The target was the Cyanophage baseplate Pam3 plug gp18 domain-containing protein from Clostridium: MYIIPLTPSPNQTFTSTIPVNGKKLKLFFFLRYNTEQKCWQMDISDSNKNYLVCSIPLVCGCNILEQYDYLNIGSAYIVKADTNILDTKPNEYNLGDKFILAWGDNE

The starting binder was an antibody Fv: VH: QVQLVQSGAEVKKPGASVKVSCKGSGYTTNIRYIHWVRQAPGQRLEWIGEIMIVLGRRKYNQKFKGRVTLTVDISASTAYMELSSLRSEDTAVYYCARDRNIGFLGIWGQGTLVTVSS VL: DVVMTQSPLSLPVTPGEPASISCRSSQSLLNEDGYILLNWYLQKPGQSPQLLIYGGQKRESGVPDRFSGSGSGTDFTLKISRVEAEDVGVYYCMQWFQPPFTFGQGTKVEIK

Backbone model:
């Protein structure tokens, strides 16, 4: 599994080159915090700026890319940094610290 | 629905090692942690350590300094605890456990008796 | 290490009567997000521990409502409103506020 470093900076964009399925993928990310839903959301684009995935909620407990298996961009999980973290999703301030984005091959 | 099934009882001599397995039915990458807990006869439960399945991060109770190793084989849906340099006071039932949603240590294996005798 | 102290250590009860078990921690178990990281377990004879109460007061799925948990940062109580014969065993409190995660001594509940 590969760790994508995150910070709790809303409306951020960044790129990451991720080892997926024996290849390196360059992906473009947009992160925003929805204060009404109290949830981080993520968009993913390819190198041509085409949206691959829109508005994924960053929550624990599942492969957040499960419905996008056909894109061959891997699997992704929000994992708790410590076992004693009770919340099931990051809040506005603790993304990247208490909650880590882990990326792996397609399942 | 999720079950944790542990390997059978073992009898060991002092100084030997033991490796206890913990197989999870439906064991997937969304199981965040496997914990190990032991109970010596007539004693309280004692936390040994944990392993984060996705990243392989481990934390150990300092009491077991350098004697315990936790591993996971995701493809086999099996976690392992290896305890080395066994002593008679290591005689205990060893449990694996995991969270059930937000209920910490909500699912426990059946326990594995390890007996250390000379 | 966080020390967990239970009382009583032995609790003989008559079926149908209430029971109360106390647990004290050597430091607060209230985390920065307002959660109480204290659980109660029952270990019936010959069985693995089973989770009864998590977060100080929340019942695990399938646990009868005669079991209730209460308490604050360092003082916690498990109550059984009407003890039944199936409730015998050793009750443990456990903190998961910080490693090493630690258990109380246990309270053996048995029918008088």
């Amino acid at each position: 599994m590969y760790i994508i470093p995150l910070t709790p900076s809303p409306n951020q964009t960044f790129t990451s080159t991720i080892p997926v399925n024996g290849k390196k993928l360059k992906l473009f990310f947009f992160l925003r915090y929805n204060t009404e839903q109290k949830c981080w959301q993520m968009d993913i684009s390819d190198s041509n700026k085409n949206y691959l995935v829109c508005s994924i909620p960053l929550v624990c407990g599942c492969n957040i890319l499960e419905q996008y298996d056909y894109l061959n961009i891997g699997s992704a999980y929000i994992v708790k940094a410590d076992t004693n973290i009770l919340d099931t999703k990051p809040n506005e301030y603790n993304l990247g610290d208490k909650f880590i984005l882990a990326w792996g091959d397609n399942e | 629905q999720v079950q944790l099934v542990q390997s059978g009882a073992e009898v060991k001599k002092p100084g030997a090692s033991v490796k206890v397995s913990c197989k999870g039915s439906g064991y997937t990458t969304n199981i965040r942690y496997i914990h190990w807990v032991r109970q010596a006869p007539g004693q309280r439960l004692e936390w040994i350590g944990e392993i984060m399945i996705v990243l392989g991060r481990r934390k150990y109770n300092q009491k077991f300094k350098g004697r315990v190793t936790l591993t996971v084989d995701i493809s086999a849906s099996t976690a392992y605890m290896e305890l080395s340099s066994l002593r008679s006071e290591d005689t205990a039932v060893y449990y694996c456990a995991r969270d059930r949603n937000i209920g910490f240590l909500g699912i426990w294996g059946q326990g594995t008796l390890v007996t250390v005798s000379s | 290490d966080v020390v967990m102290t239970q009382s009583p250590l032995s609790l003989p009860v008559t079926p149908g009567e209430p029971a109360s078990i106390s647990c004290r921690s050597s430091q607060s178990l209230l985390n920065e997000d307002g959660y109480i990281l204290l659980n109660w377990y029952l270990q019936k004879p010959g069985q693995s521990p089973q989770l009864l109460i998590y977060g100080g007061q929340k019942r695990e799925s399938g646990v009868p409502d005669r079991f209730s948990g209460s308490g604050s940062g360092t003082d916690f109580t498990l109550k059984i409103s009407r003890v039944e014969a199936e409730d015998v065993g050793v009750y443990y409190c456990m903190q998961w506020f910080q490693p090493p995660f630690t258990f109380g001594q246990g309270t053996k509940v048995e029918i008088k």

The site comprised a largely hydrophobic patch around target M1, I3, Y77 and V79, and the more polar loop from A81 to T88. Numbering is sequential along each chain, with binder residues labelled heavy or light. All structures and effects on binding were predicted computationally, not measured.

## Step 1: heavy V54L and I102A

Following heavy V54L and I102A, predicted binding was enhanced. The starting Fv could not be placed reliably, but now heavy L54 (CDR-H2) lay against target M1 and Y77, while heavy A102 (CDR-H3) grazed target L86. The double mutant became the parent sequence.

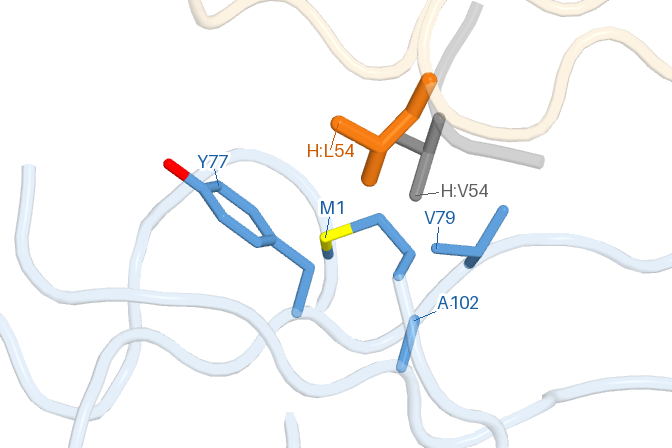
Heavy V54L is shown near target M1, Y77 and V79, with the old side chain gray, the new orange and target residues blue. Only one of the repeated predictions is pictured each time, with dashes for its possible hydrogen bonds; the text counts only contacts that most of the models share.

## Step 2: light E32Q

The light E32Q variant was predicted to bind worse. This CDR-L1 glutamate had formed a salt bridge with target K98. Neutral glutamine left no reliable binding mode, suggesting that the charge mattered.

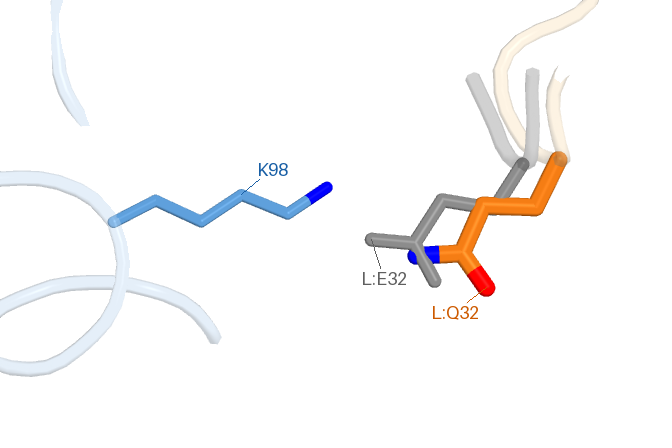
Light E32Q is shown with target K98.

## Step 3: heavy F104V and light Y35N

Weaker binding was computed for heavy F104V with light Y35N. Heavy F104 (CDR-H3) had rested on target T83, and light Y35 (CDR-L1) on target L86 and D87. The variant's placement was uncertain, and either smaller side chain could have been responsible.

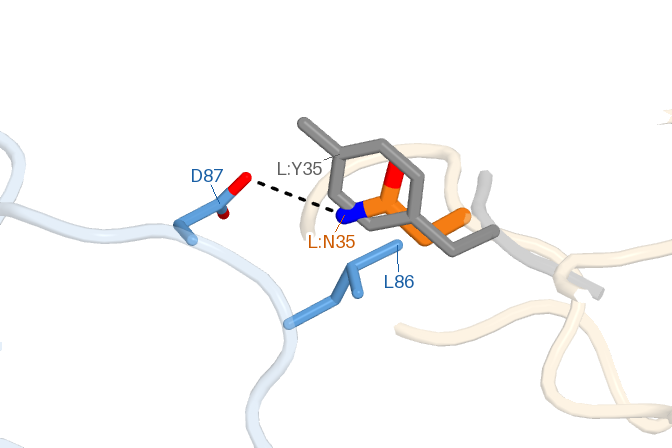
Light Y35N is shown with target L86 and D87.

## Step 4: light Y35Q

Light Y35Q seemed to help predicted binding and was kept. Like tyrosine, glutamine contacted target L86 and hydrogen-bonded to D87. The hydrogen bond to target T83 passed from heavy H35 to heavy E50, and light L37 reached target N84, so the slimmer side chain may have let the loop settle differently.

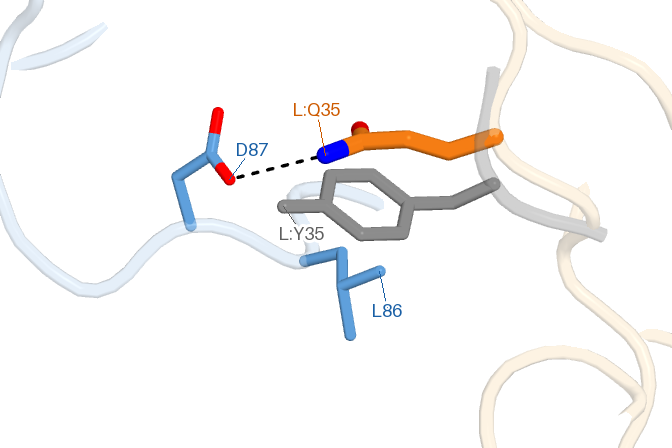
Light Y35Q is shown with target L86 and D87.

## Step 5: heavy L54V and N101P

Following heavy L54V and N101P, modelled binding was reduced. Valine still met target M1, and the CDR-H3 proline's backbone hydrogen-bonded to target K80. However, heavy I31 lost target Y77 and heavy F104 lost target T83, possibly outweighing that gain.

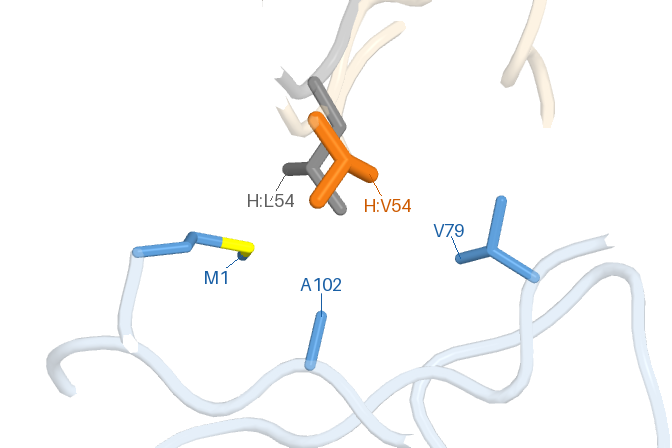
Heavy L54V is shown with target M1, V79 and A102.

## Step 6: heavy L54S and light L37E

The variant with heavy L54S and light L37E was predicted to bind far worse. The leucines had contacted target M1 and N84, respectively. Their polar replacements gave no dependable complex, consistent with a need for nonpolar packing at one or both positions.

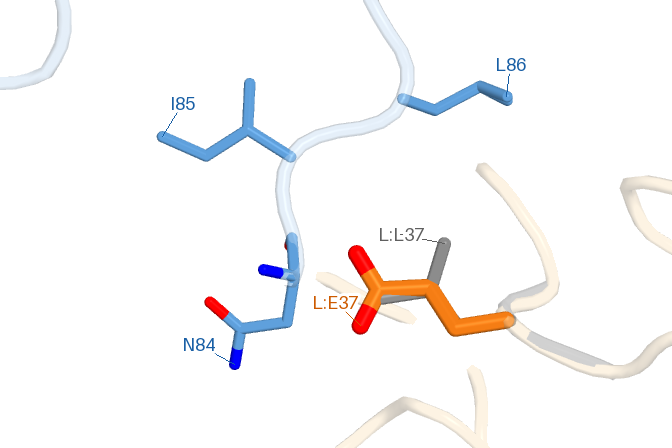
Light L37E is overlaid on the earlier pose, with target N84, I85 and L86.

## Step 7: heavy I31Q and E50H

Essentially unaltered binding was computed for heavy I31Q with E50H, and the parent sequence was retained. The CDR-H1 glutamine kept target Y77 but exchanged V79 for G61. The CDR-H2 histidine touched target T83 without glutamate's hydrogen bond. A new salt bridge between light D33 and target K98 may have compensated.

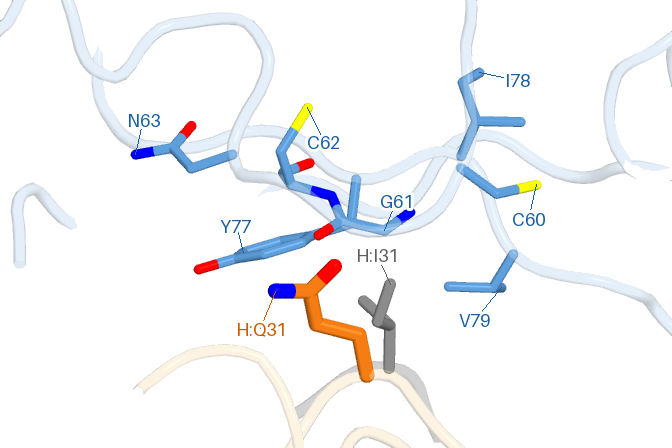
Heavy I31Q is shown with target G61, Y77 and V79.

## Step 8: light W96H and F97L

Light W96H with F97L appeared to improve predicted binding, and both CDR-L3 mutations were carried forward. Tryptophan had spread across target T83 to L86, whereas histidine hydrogen-bonded to the T83 backbone, perhaps suiting this polar loop better. Leucine preserved the main-chain bond to target N84. Elsewhere, heavy L54 shifted from target M1 to I3, and heavy L55 reached target A81.

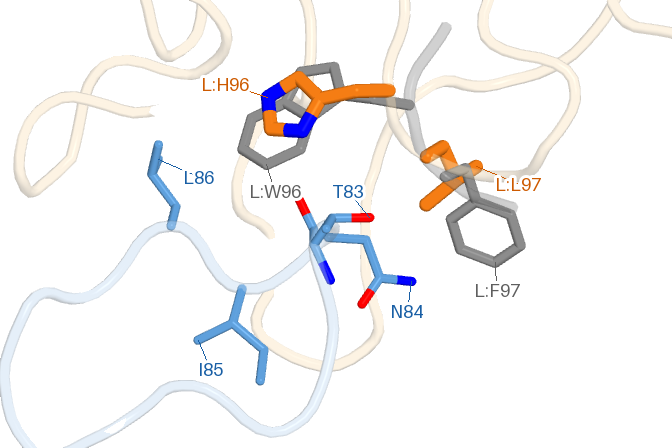
Light W96H and F97L are shown with target T83 to L86.

## Step 9: heavy L54V

Following heavy L54V alone, predicted binding was reduced. The shorter side chain met target M1 and V79 instead of I3. Heavy L55 moved from target A81 to I3 and heavy I31 lost target M1, suggesting a less favorable fit across the hydrophobic patch.

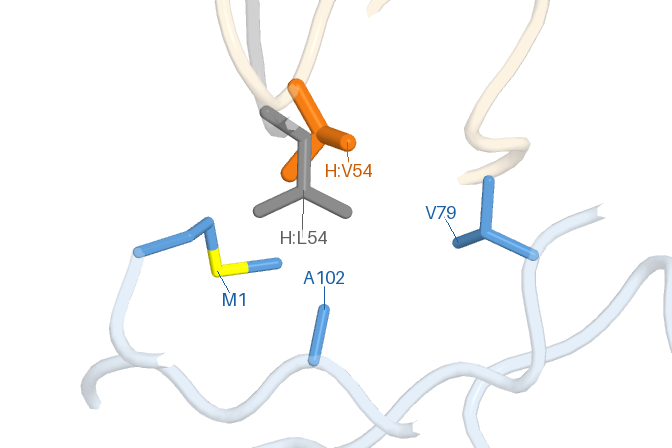
Heavy L54V is shown with target M1 and V79, the old binder overlaid on the new pose.

## Step 10: heavy M52L and L54V

The variant combining heavy M52L and L54V was predicted to bind better and became the parent sequence. Valine again contacted target M1 and V79. Heavy M52 had pressed against target V79, whereas leucine only brushed V79 and K80. Since valine alone had hurt, these CDR-H2 neighbors may have needed to fit together around target V79.

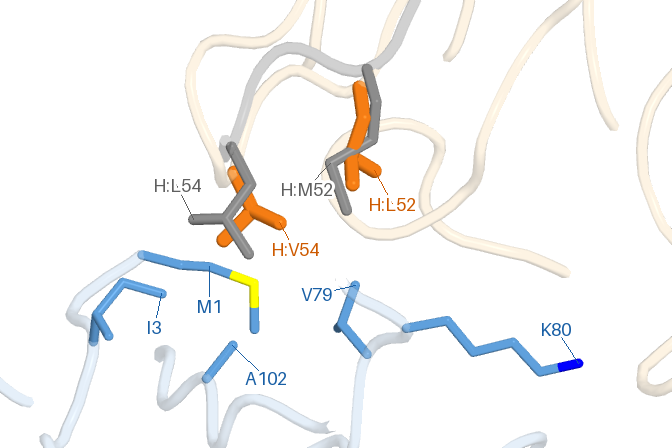
Heavy M52L and L54V are shown with target M1, I3, V79 and K80.

## Step 11: heavy T28G and N30Q

Weaker binding was computed for heavy T28G with N30Q, both in CDR-H1. Glycine gave up threonine's marginal contact with target Y77 and E107, while glutamine stayed on target M1. Heavy E50 also lost its hydrogen bond to target T83. Glycine may have loosened the CDR, although it was not tested alone.

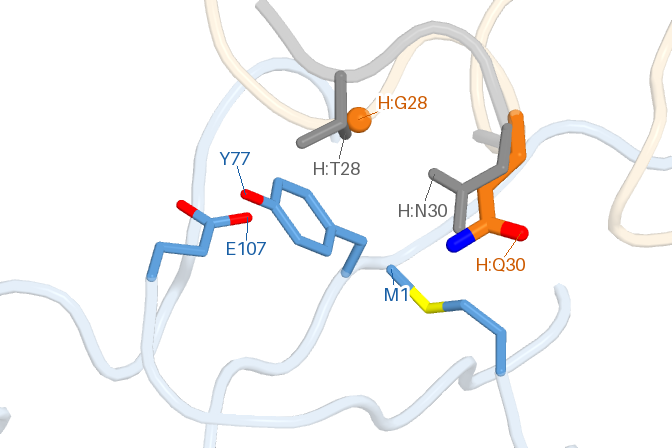
Heavy T28G and N30Q are shown with target M1, Y77 and E107.

## Step 12: heavy N30Q and light D33Y

Heavy N30Q with light D33Y seemed to help modelled binding, and both were adopted. Glutamine now hydrogen-bonded to the target M1 backbone, and heavy Y27 gained target M1, Y77 and G104. Light D33 had paired with target K98 but sat near the like-charged D87; tyrosine instead lay against target I85. Relief of that repulsion may have contributed.

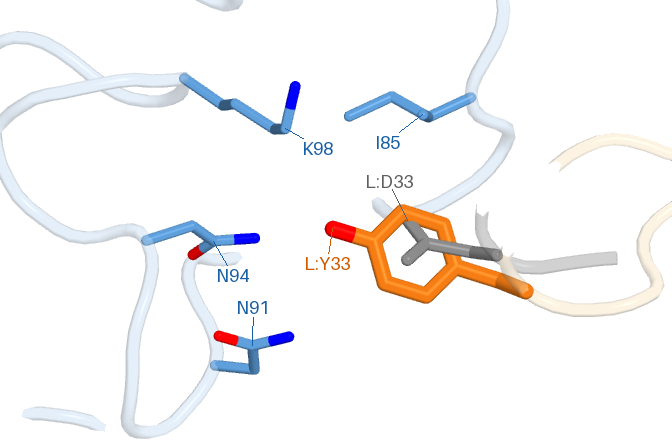
Light D33Y is shown with target I85 and K98.

## Step 13: heavy R32G and light N31D

Following heavy R32G and light N31D, predicted binding was greatly reduced. Arginine had only skimmed target G61, but nearby heavy Y27 lost its packing on target M1, Y77 and G104. Light N31 had hydrogen-bonded to the target N84 backbone; aspartate did not, plausibly because its side chain lacks a donor.

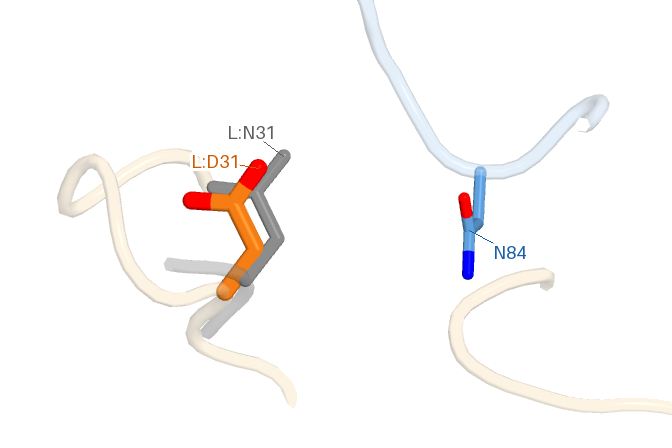
Light N31D is shown with target N84, the old binder overlaid on the new pose.

## Step 14: heavy Y27K and light G55I

The variant with heavy Y27K and light G55I was predicted to bind far worse. The tyrosine had contacted target M1, Y77, G104 and E107 and bonded to the D105 backbone; the CDR-L2 glycine had grazed target L86. No reliable complex emerged, so ring loss and crowding by isoleucine both remained possible causes.

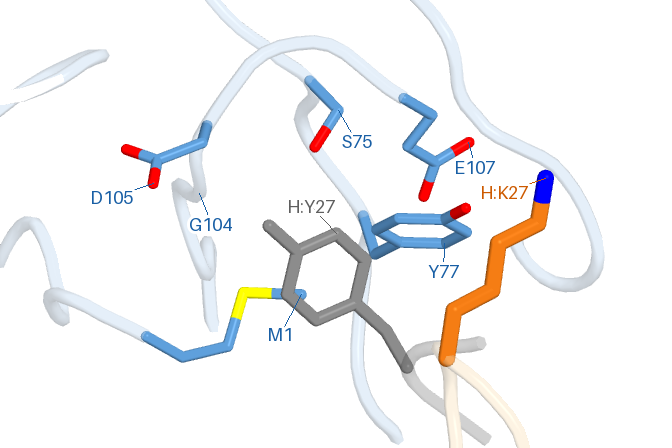
Heavy Y27K is shown with target M1, Y77, G104, D105 and E107.

## Step 15: heavy F104E and light N31V

Much weaker binding was computed for heavy F104E with light N31V. Glutamate lost phenylalanine's packing on target T83. Valine touched target L86 but could not supply asparagine's hydrogen bond to N84. Other CDR-L1 contacts with target N84, I85 and D87 disappeared, suggesting a loosened hold on the loop.

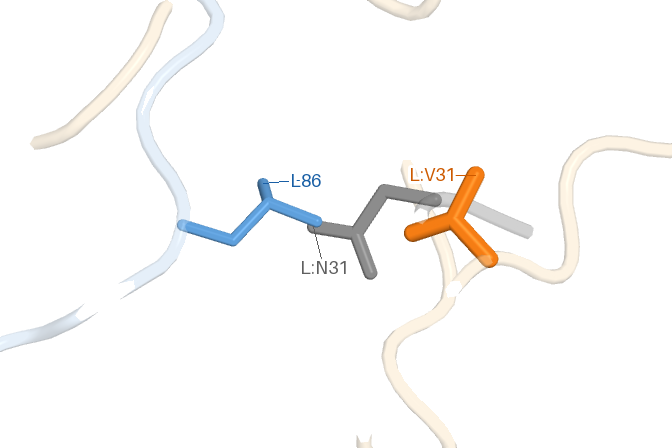
Light N31V is shown with target L86, the old binder overlaid on the new pose.

## Step 16: light Q35Y and H96R

Light Q35Y with H96R appeared to hurt predicted binding severely. Tyrosine kept the hydrogen bond to target D87 but lost glutamine's bond to the L86 backbone. Arginine still bonded to the target T83 backbone, yet light N31 lost its bond to target N84, perhaps displaced by the added bulk.

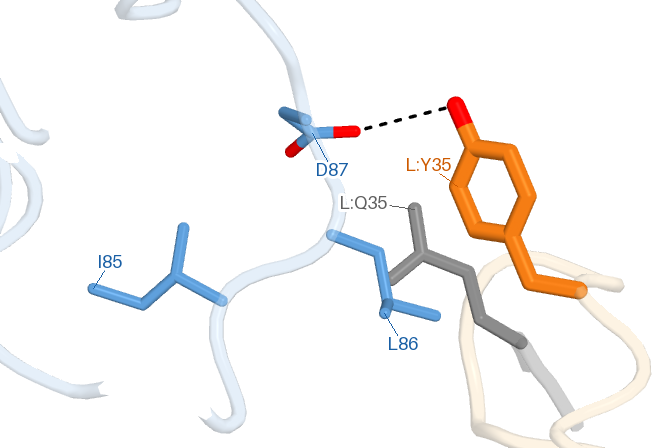
Light Q35Y is shown with target I85, L86 and D87.

## Final design and target preferences

The best design came from step 12 and was predicted to bind far better than the start, with a confidently modelled interface: VH: QVQLVQSGAEVKKPGASVKVSCKGSGYTTQIRYIHWVRQAPGQRLEWIGEILIVLGRRKYNQKFKGRVTLTVDISASTAYMELSSLRSEDTAVYYCARDRNAGFLGIWGQGTLVTVSS VL: DVVMTQSPLSLPVTPGEPASISCRSSQSLLNEYGQILLNWYLQKPGQSPQLLIYGGQKRESGVPDRFSGSGSGTDFTLKISRVEAEDVGVYYCMQHLQPPFTFGQGTKVEIK

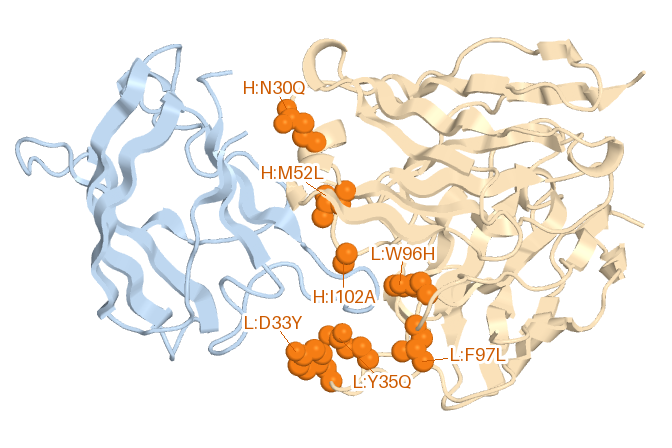
The final complex is shown with the target pale blue, the binder pale orange and side chains differing from the start as orange spheres.

On the hydrophobic patch, the predictions favored an aromatic at heavy 27, an amide at heavy 30, and matched aliphatic residues at heavy 52 and 54 around target V79, flanked by heavy I31 and L55.

Along the target loop, they favored compact polar side chains that hydrogen-bond to its backbone: light N31, Q35 and H96. Heavy Y33 and R57 added bonds to the target A81 backbone, while heavy F104, light L37 and light Y33 supplied packing.

The predictions disfavored acids at heavy 104, light 31 or light 37, glycines at heavy 28 or 32, bulkier residues at light 35 and 96, and neutralizing light E32. Most of these preferences were inferred from paired mutations, and heavy 54 showed that a residue's value could depend on its neighbors.